Changing a minibinder against the transcriptional regulator YdaS

Target, the Cro superfamily DNA-binding regulator YdaS from Hyphomicrobiales: MENRDASLVSAIDRIGSAAKLATLVGVSPQALSQWRRVPPLRVLDVERVTGVPRHELRPDLYPAPCVPAPTEEAAA

Starting binder, 88 residues: SNPYLALAASMSRAEILEILDKIDRKLKKGKIKAGGSPENMREALAAMREIAKNDLSKDQSVFASAAKTILKENNWSWEDFLKLVEQQ

In silico complex, binder last:
């Protein structure tokens, strides 16, 4: 049973499938299937392809000093 | 309080990147005998390098915290990493 982080689930949902996300970031679907959180090396790639900001994917690695990502719903 | 932690927090971004590169090259050559997997350390170093290049924060304590987290996730001791940094 995998306990996936909510930001990873959101990233997969935005793309439509885990397999498609894997292709877009250049990892095998098997490697991505083992992720519980976005790995540190993949955070920026996942941000680029999904629009989920780095500070939502890994706030422990990329803290958000009030900088909205381009795809964040900052207009709200 | 920990002198190794204080040293890492005071280093410039360029110094950090240079030391990470040196450690990575030594791991590639098999010159570092560490308790964890060399492949995991090389992946950890690559991730730390990406943060150093892409984080606009000038707060080195934020970088040190991120590096500690990355090493923990790759089953490497922060203290062992700081010893490697000191040796460079």
């Amino acid at each position: 049973m995998e306990n996936r982080d909510a930001s990873l689930v959101s990233a997969i949902d935005r793309i439509g499938s885990a397999a498609k996300l894997a292709t877009l970031v250049g990892v095998s679907p098997q490697a991505l299937s083992q992720w519980r959180r976005v790995p540190p090396l993949r955070v920026l790639d996942v941000e680029r392809v999904t629009g989920v900001p780095r500070h939502e994917l890994r706030p422990d690695l990329y803290p958000a000093p009030c900088v909205p990502a381009p795809t964040e719903e900052a207009a709200a | 309080s920990n002198p190794y932690l204080a040293l890492a927090a005071s280093m410039s971004r360029a110094e950090i990147l240079e030391i990470l590169d040196k450690i990575d090259r030594k791991l590639k050559k098999g010159k570092i005998k560490a308790g964890g997997s060399p492949e995991n350390m090389r992946e950890a170093l690559a991730a730390m390098r990406e943060i150093a290049k892409n984080d606009l924060s000038k707060d080195q304590s934020v970088f040190a915290s991120a590096a500690k987290t990355i090493l923990k996730e790759n089953n490497w001791s922060w203290e062992d990493f700081l010893k490697l940094v000191e040796q460079q």

The site combines nonpolar and aromatic target residues (P40, L41, L44, L61, Y62 and P63) with charged ones (R54, R58 and D60). The binder meets it with two helices. From helix 3, E43, A46 and A47 rest on target L41, with A47 also reaching P40. Further along, binder I51 lies against target L61 and Y62, and binder N54 contacts target L44 and makes a backbone hydrogen bond to target R54. From helix 4, V62 meets target P63, while A66, T69 and I70 gather around target L61, with I70 also touching P40. Binder E73 forms a salt bridge with target R58, close to the like charge of target D60.

All structures and effects described here are computed predictions of the interface, and none is measured. Every change is made in the binder, and each mutant is built on and compared with the best design so far.

1. A46->E + A47->K is predicted to bind much more weakly, and the mutant has no reliable placement on the target. Both helix 3 alanines originally sit against target L41, and A47 also meets P40. Long, charged side chains probably suit this close, nonpolar contact poorly, though either change could be responsible.

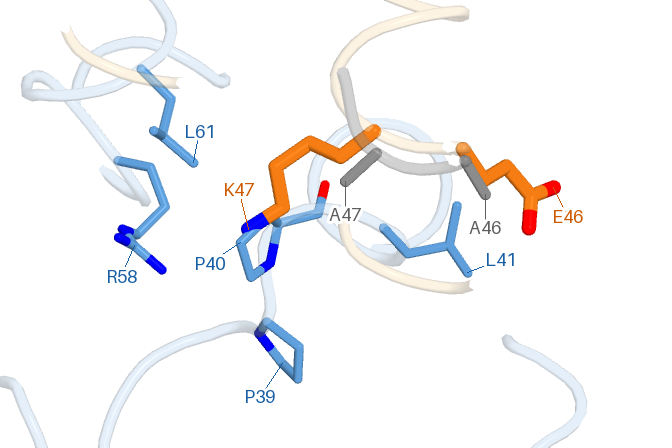
A46->E and A47->K near target P40 and L41, overlaid on the earlier pose, with old side chains gray, new ones orange and target residues blue. Throughout, dashed lines are the polar contacts of just the one model drawn; a bond that most other predictions lack is treated as absent in the text.

2. With E43->A + A46->Y, predicted binding is far weaker and the pose becomes uncertain. Both positions contact target L41 in the starting design. Alanine removes most of the glutamate side chain that lies against the leucine, while tyrosine may be too bulky for the space one turn along.

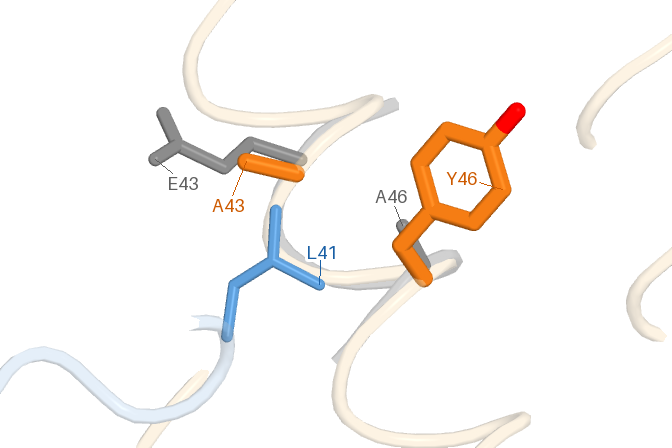
E43->A and A46->Y beside target L41, overlaid on the earlier pose.

3. E43->I + T69->K is also expected to bind much more weakly, with no dependable model of the complex. Isoleucine might seem a natural partner for target L41, but it is branched and less flexible than glutamate. On helix 4, lysine replaces a compact threonine on target L61 and may bring positive charge near target R58.

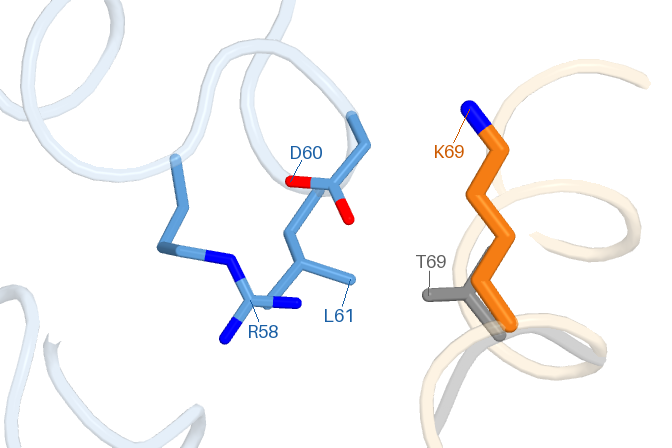
T69->K with target R58, D60 and L61, overlaid on the earlier pose.

4. The mutant E50->Y + N54->T is predicted to bind far more weakly and cannot be positioned with confidence. Binder E50 only grazes target L44 and Y62, whereas N54 supplies the L44 contact and the backbone hydrogen bond to target R54. A large ring at 50 could crowd the interface, or a branched threonine at 54 could disturb the end of helix 3.

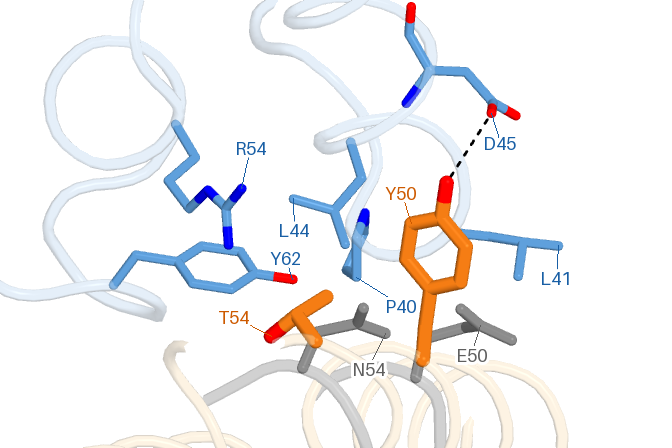
E50->Y and N54->T with target residues including L44, R54 and Y62.

5. A46->L + E50->N is predicted to bind more tightly and becomes the best design so far. Binder N50 settles against target L44, which the glutamate only brushed. L46, although larger than alanine, makes only a marginal contact with target L41. A shorter, neutral side chain beside L44 is a plausible source of the gain, but the two changes are not tested apart.

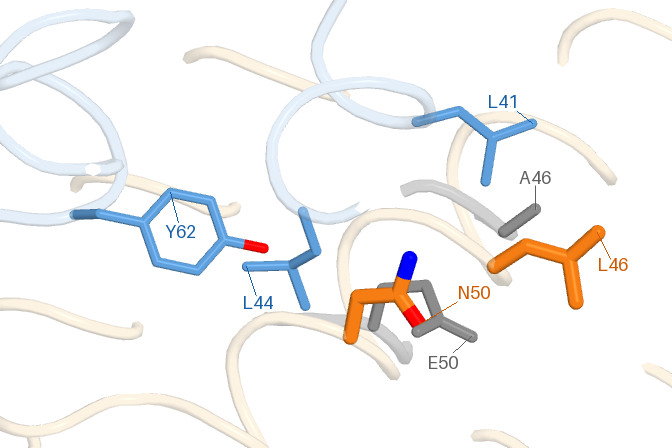
A46->L and E50->N with target L41, L44 and Y62.

6. For A47->K + E73->V, the prediction is much weaker binding, with no trustworthy pose. In the best design so far, binder E73 forms salt bridges with target R37 as well as R58, and valine can make neither. Lysine again replaces the small alanine against target P40 and L41, so both changes are suspect.

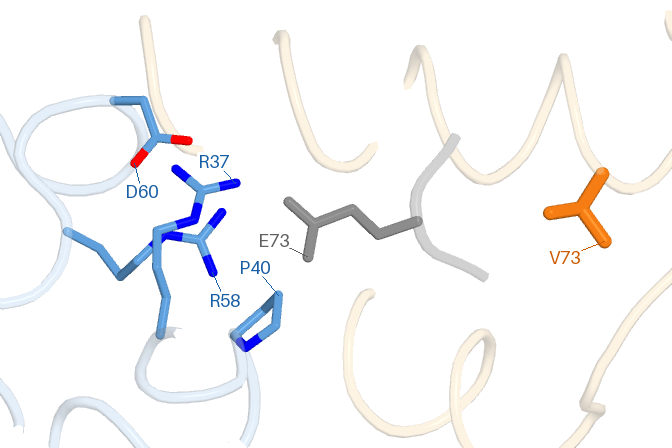
E73->V with target R37, P40, R58 and D60, overlaid on the earlier pose.

7. D55->E + L56->I is predicted to bind more tightly, and both changes are carried forward. Neither original residue, in the loop after helix 3, holds a steady contact with the target. Now E55 lies against target Y62 and P63, and I56 against target P65. Glutamate's extra methylene and isoleucine's different branching appear to extend the interface without altering charge.

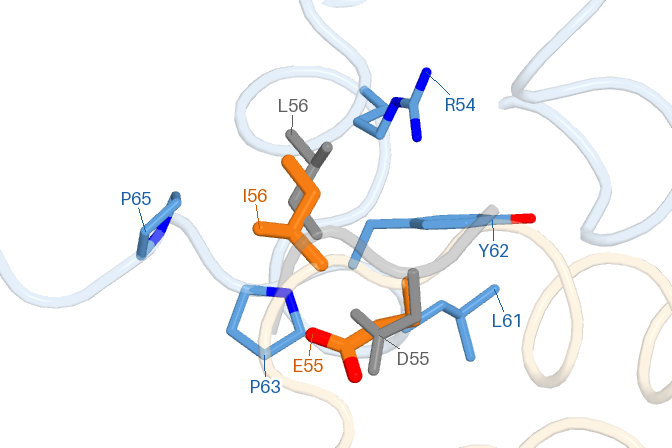
D55->E and L56->I with target residues including Y62, P63 and P65.

8. I51->L + E73->Q is expected to bind far more weakly, and its placement is unreliable. Leucine has the same size as isoleucine but a different shape, which may fit less well against target L61 and Y62. Glutamine keeps the length of binder E73 but lacks the charge that pairs with target R37 and R58. Even conservative changes can be costly.

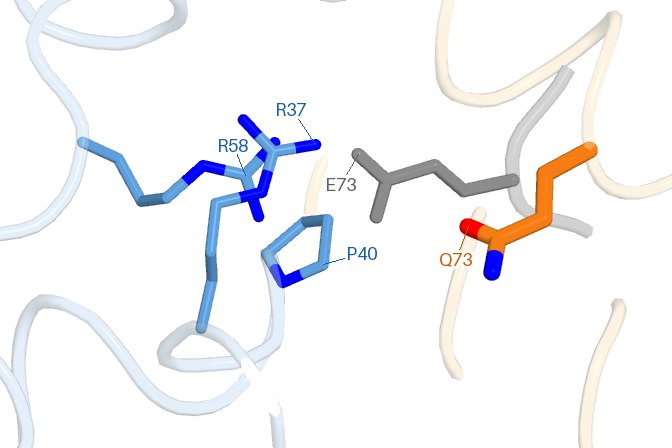
E73->Q with target R37, P40 and R58, overlaid on the earlier pose.

9. N50->E + N54->D is predicted to bind much more weakly. Binder D54 gains a salt bridge to target R54 and a contact with Y62, but gives up the L44 contact and the backbone hydrogen bond. Binder E55 also loses its contact with target P63. Position 50 touches the target only lightly here, both before and after the change. The new charge pair apparently does not repay what is lost around it.

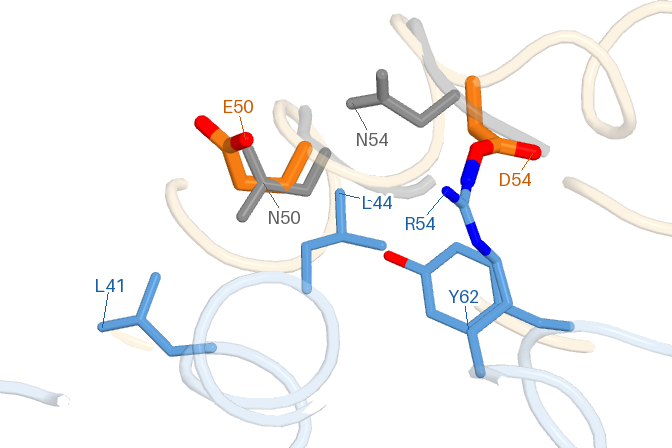
N50->E and N54->D with target L41, L44, R54 and Y62.

10. Much weaker binding is predicted for A47->S + I70->T, which has no well-defined pose. Binder A47 covers target P40 and L41, and I70 covers P40 and L61. Each change puts a hydroxyl group against these nonpolar residues, where it is unlikely to find a partner, and threonine also offers less surface than isoleucine.

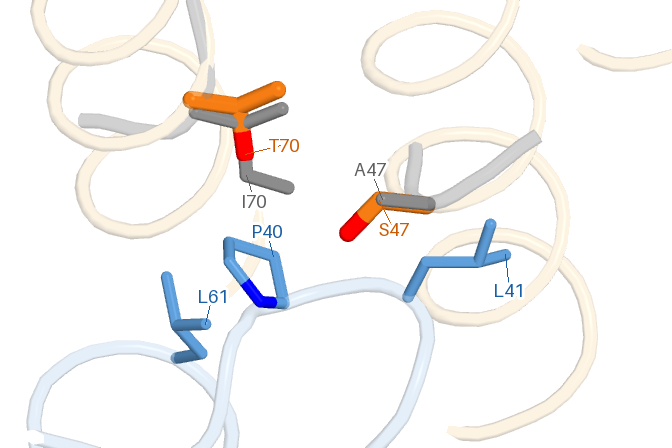
A47->S and I70->T with target P40, L41 and L61, overlaid on the earlier pose.

11. E43->A + I56->N is predicted to bind far more weakly, leaving the arrangement of the complex in doubt. Alanine shortens the side chain on target L41, and asparagine puts a polar group where isoleucine meets target P65. This second setback involving E43->A suggests that the glutamate matters, although another change accompanies it each time.

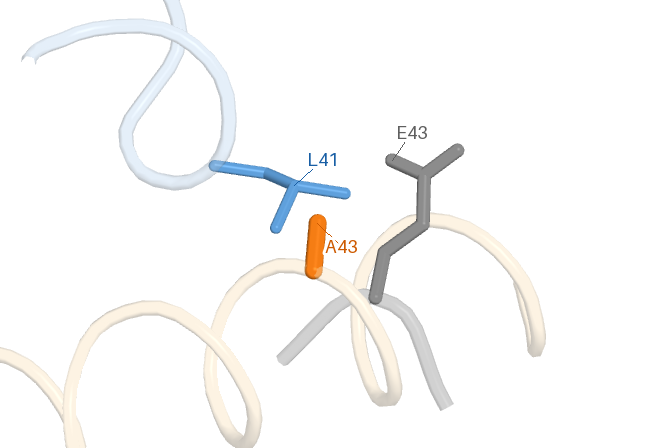
E43->A beside target L41, overlaid on the earlier pose.

12. The pair T69->N + I70->W is expected to bind much more weakly and yields no convincing pose. Both original helix 4 residues press against target L61, and I70 also meets P40. Tryptophan is probably too large for that space, while asparagine lacks threonine's methyl group.

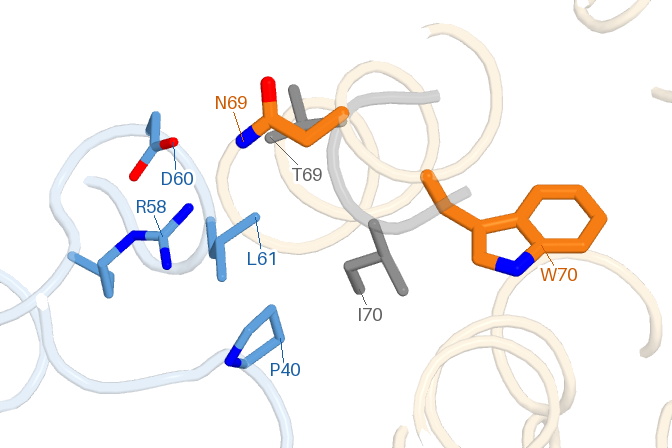
T69->N and I70->W with target P40, R58, D60 and L61, overlaid on the earlier pose.

13. P3->A + N54->Y is predicted to bind more tightly and is the new best design so far. Position 3, in helix 1, has no steady target contact with either residue. Binder Y54 keeps the L44 contact and the backbone hydrogen bond to target R54, and elsewhere binder E73 gains a contact with target P40. The ring may cover L44 better, or alanine may steady helix 1, but the contacts do not settle the cause.

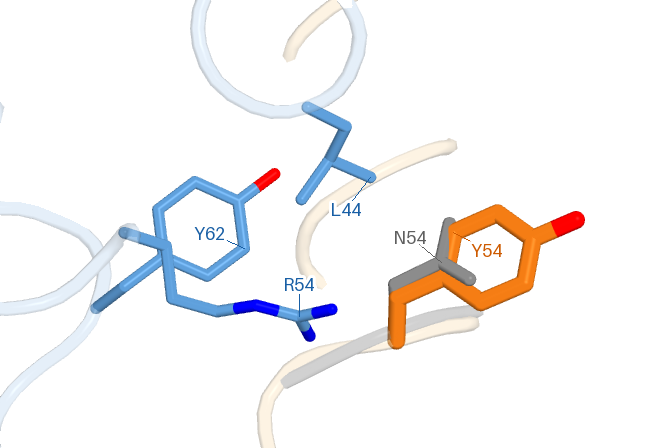
N54->Y with target L44, R54 and Y62.

14. With E55->Q + E73->S, binding is predicted to be far weaker, and no reliable pose emerges. Serine is too short and uncharged to reproduce the contacts of binder E73 with target R37, R58 and P40. Glutamine could in principle still lie against target Y62 and P63, so position 73 is the likelier cause.

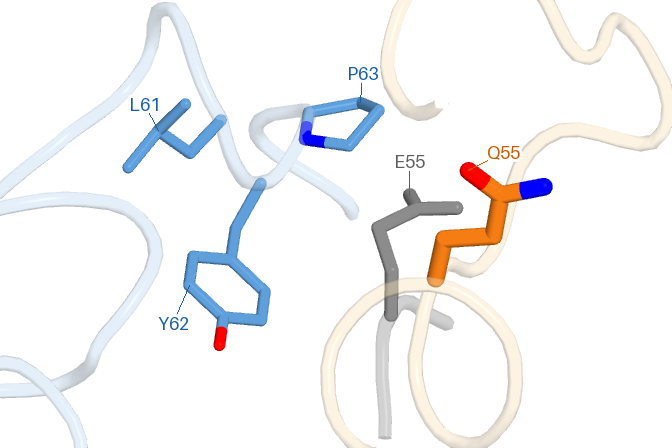
E55->Q with target L61, Y62 and P63.

15. N50->S + Y54->Q is predicted to bind much more weakly, with an uncertain placement. Both original residues lie against target L44. Serine shortens the reach from position 50 and glutamine replaces the ring at 54 with a flexible polar chain, which may leave the leucine poorly covered.

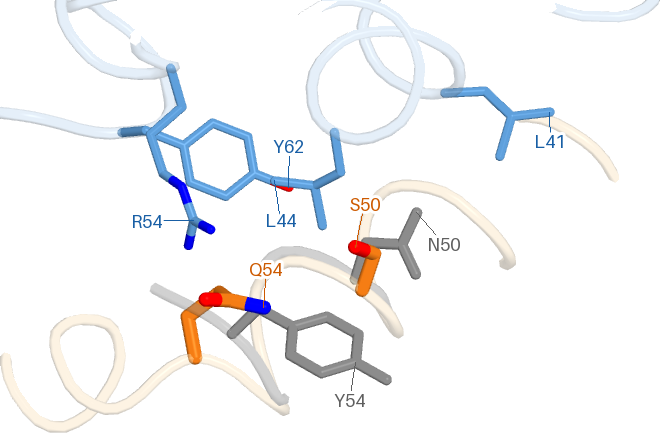
N50->S and Y54->Q with target L41, L44, R54 and Y62, overlaid on the earlier pose.

16. L46->F + Y54->R is expected to bind far more weakly, again without a dependable pose. Binder L46 only skims target L41, so that slight contact says little about whether a rigid ring fits. Arginine at 54 would bring positive charge close to target R54, and repulsion could disrupt the L44 contact and backbone hydrogen bond found with tyrosine.

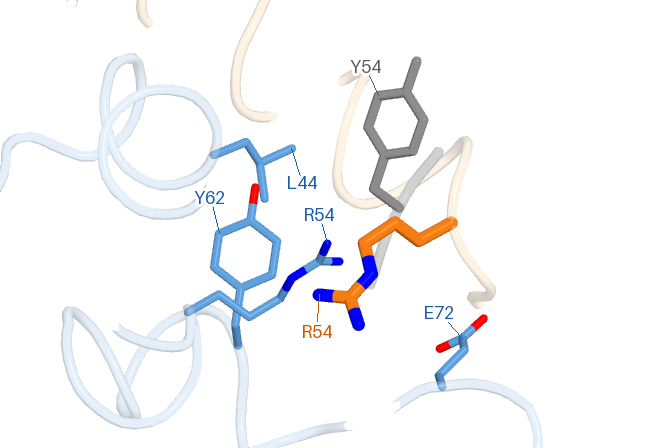
Y54->R with target L44, R54, Y62 and E72, overlaid on the earlier pose.

The best design overall is mutant 13, which carries P3->A + A46->L + E50->N + N54->Y + D55->E + L56->I. It is predicted to bind much more tightly than the starting design, and its interface is modelled with confidence.

Final binder: SNAYLALAASMSRAEILEILDKIDRKLKKGKIKAGGSPENMREALLAMRNIAKYEISKDQSVFASAAKTILKENNWSWEDFLKLVEQQ

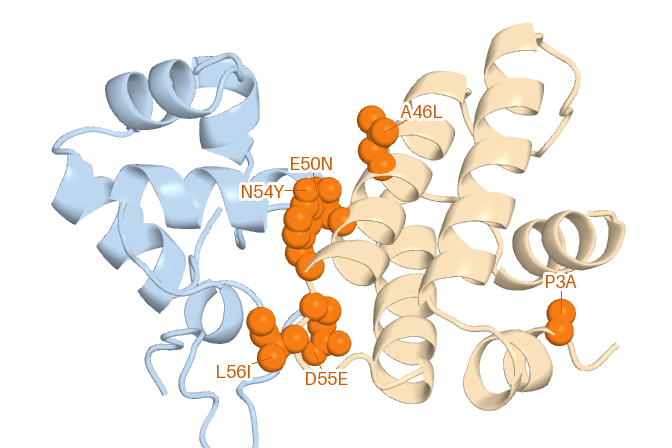
The whole final complex, with the target pale blue, the binder pale orange and the side chains that differ from the start shown as orange spheres.

The predictions favor a binder that closely covers target P40, L41, L61 and Y62, using small A47 and A66, compact T69 and branched, nonpolar I51 and I70, with V62 on target P63. They also favor keeping two binder glutamates: E43 against target L41, and E73 paired with target R37 and R58 despite the nearby D60. Every mutant that replaces either one is predicted to bind much more weakly.

Around target L44, the favored combination is neutral N50 with aromatic Y54, preserving the backbone hydrogen bond to target R54. In the loop, E55 reaches target Y62 and P63. It is favored together with I56, whose contact with target P65 is not among the main ones in the final model. Leucine is accommodated at binder position 46.

The predictions argue against charged or polar groups at binder positions 47 and 70, large rings at 46, 50 and 70, either charge at 54, and loss of the negative charge at 73. Because every mutant carries two changes, these preferences for individual positions remain inferences.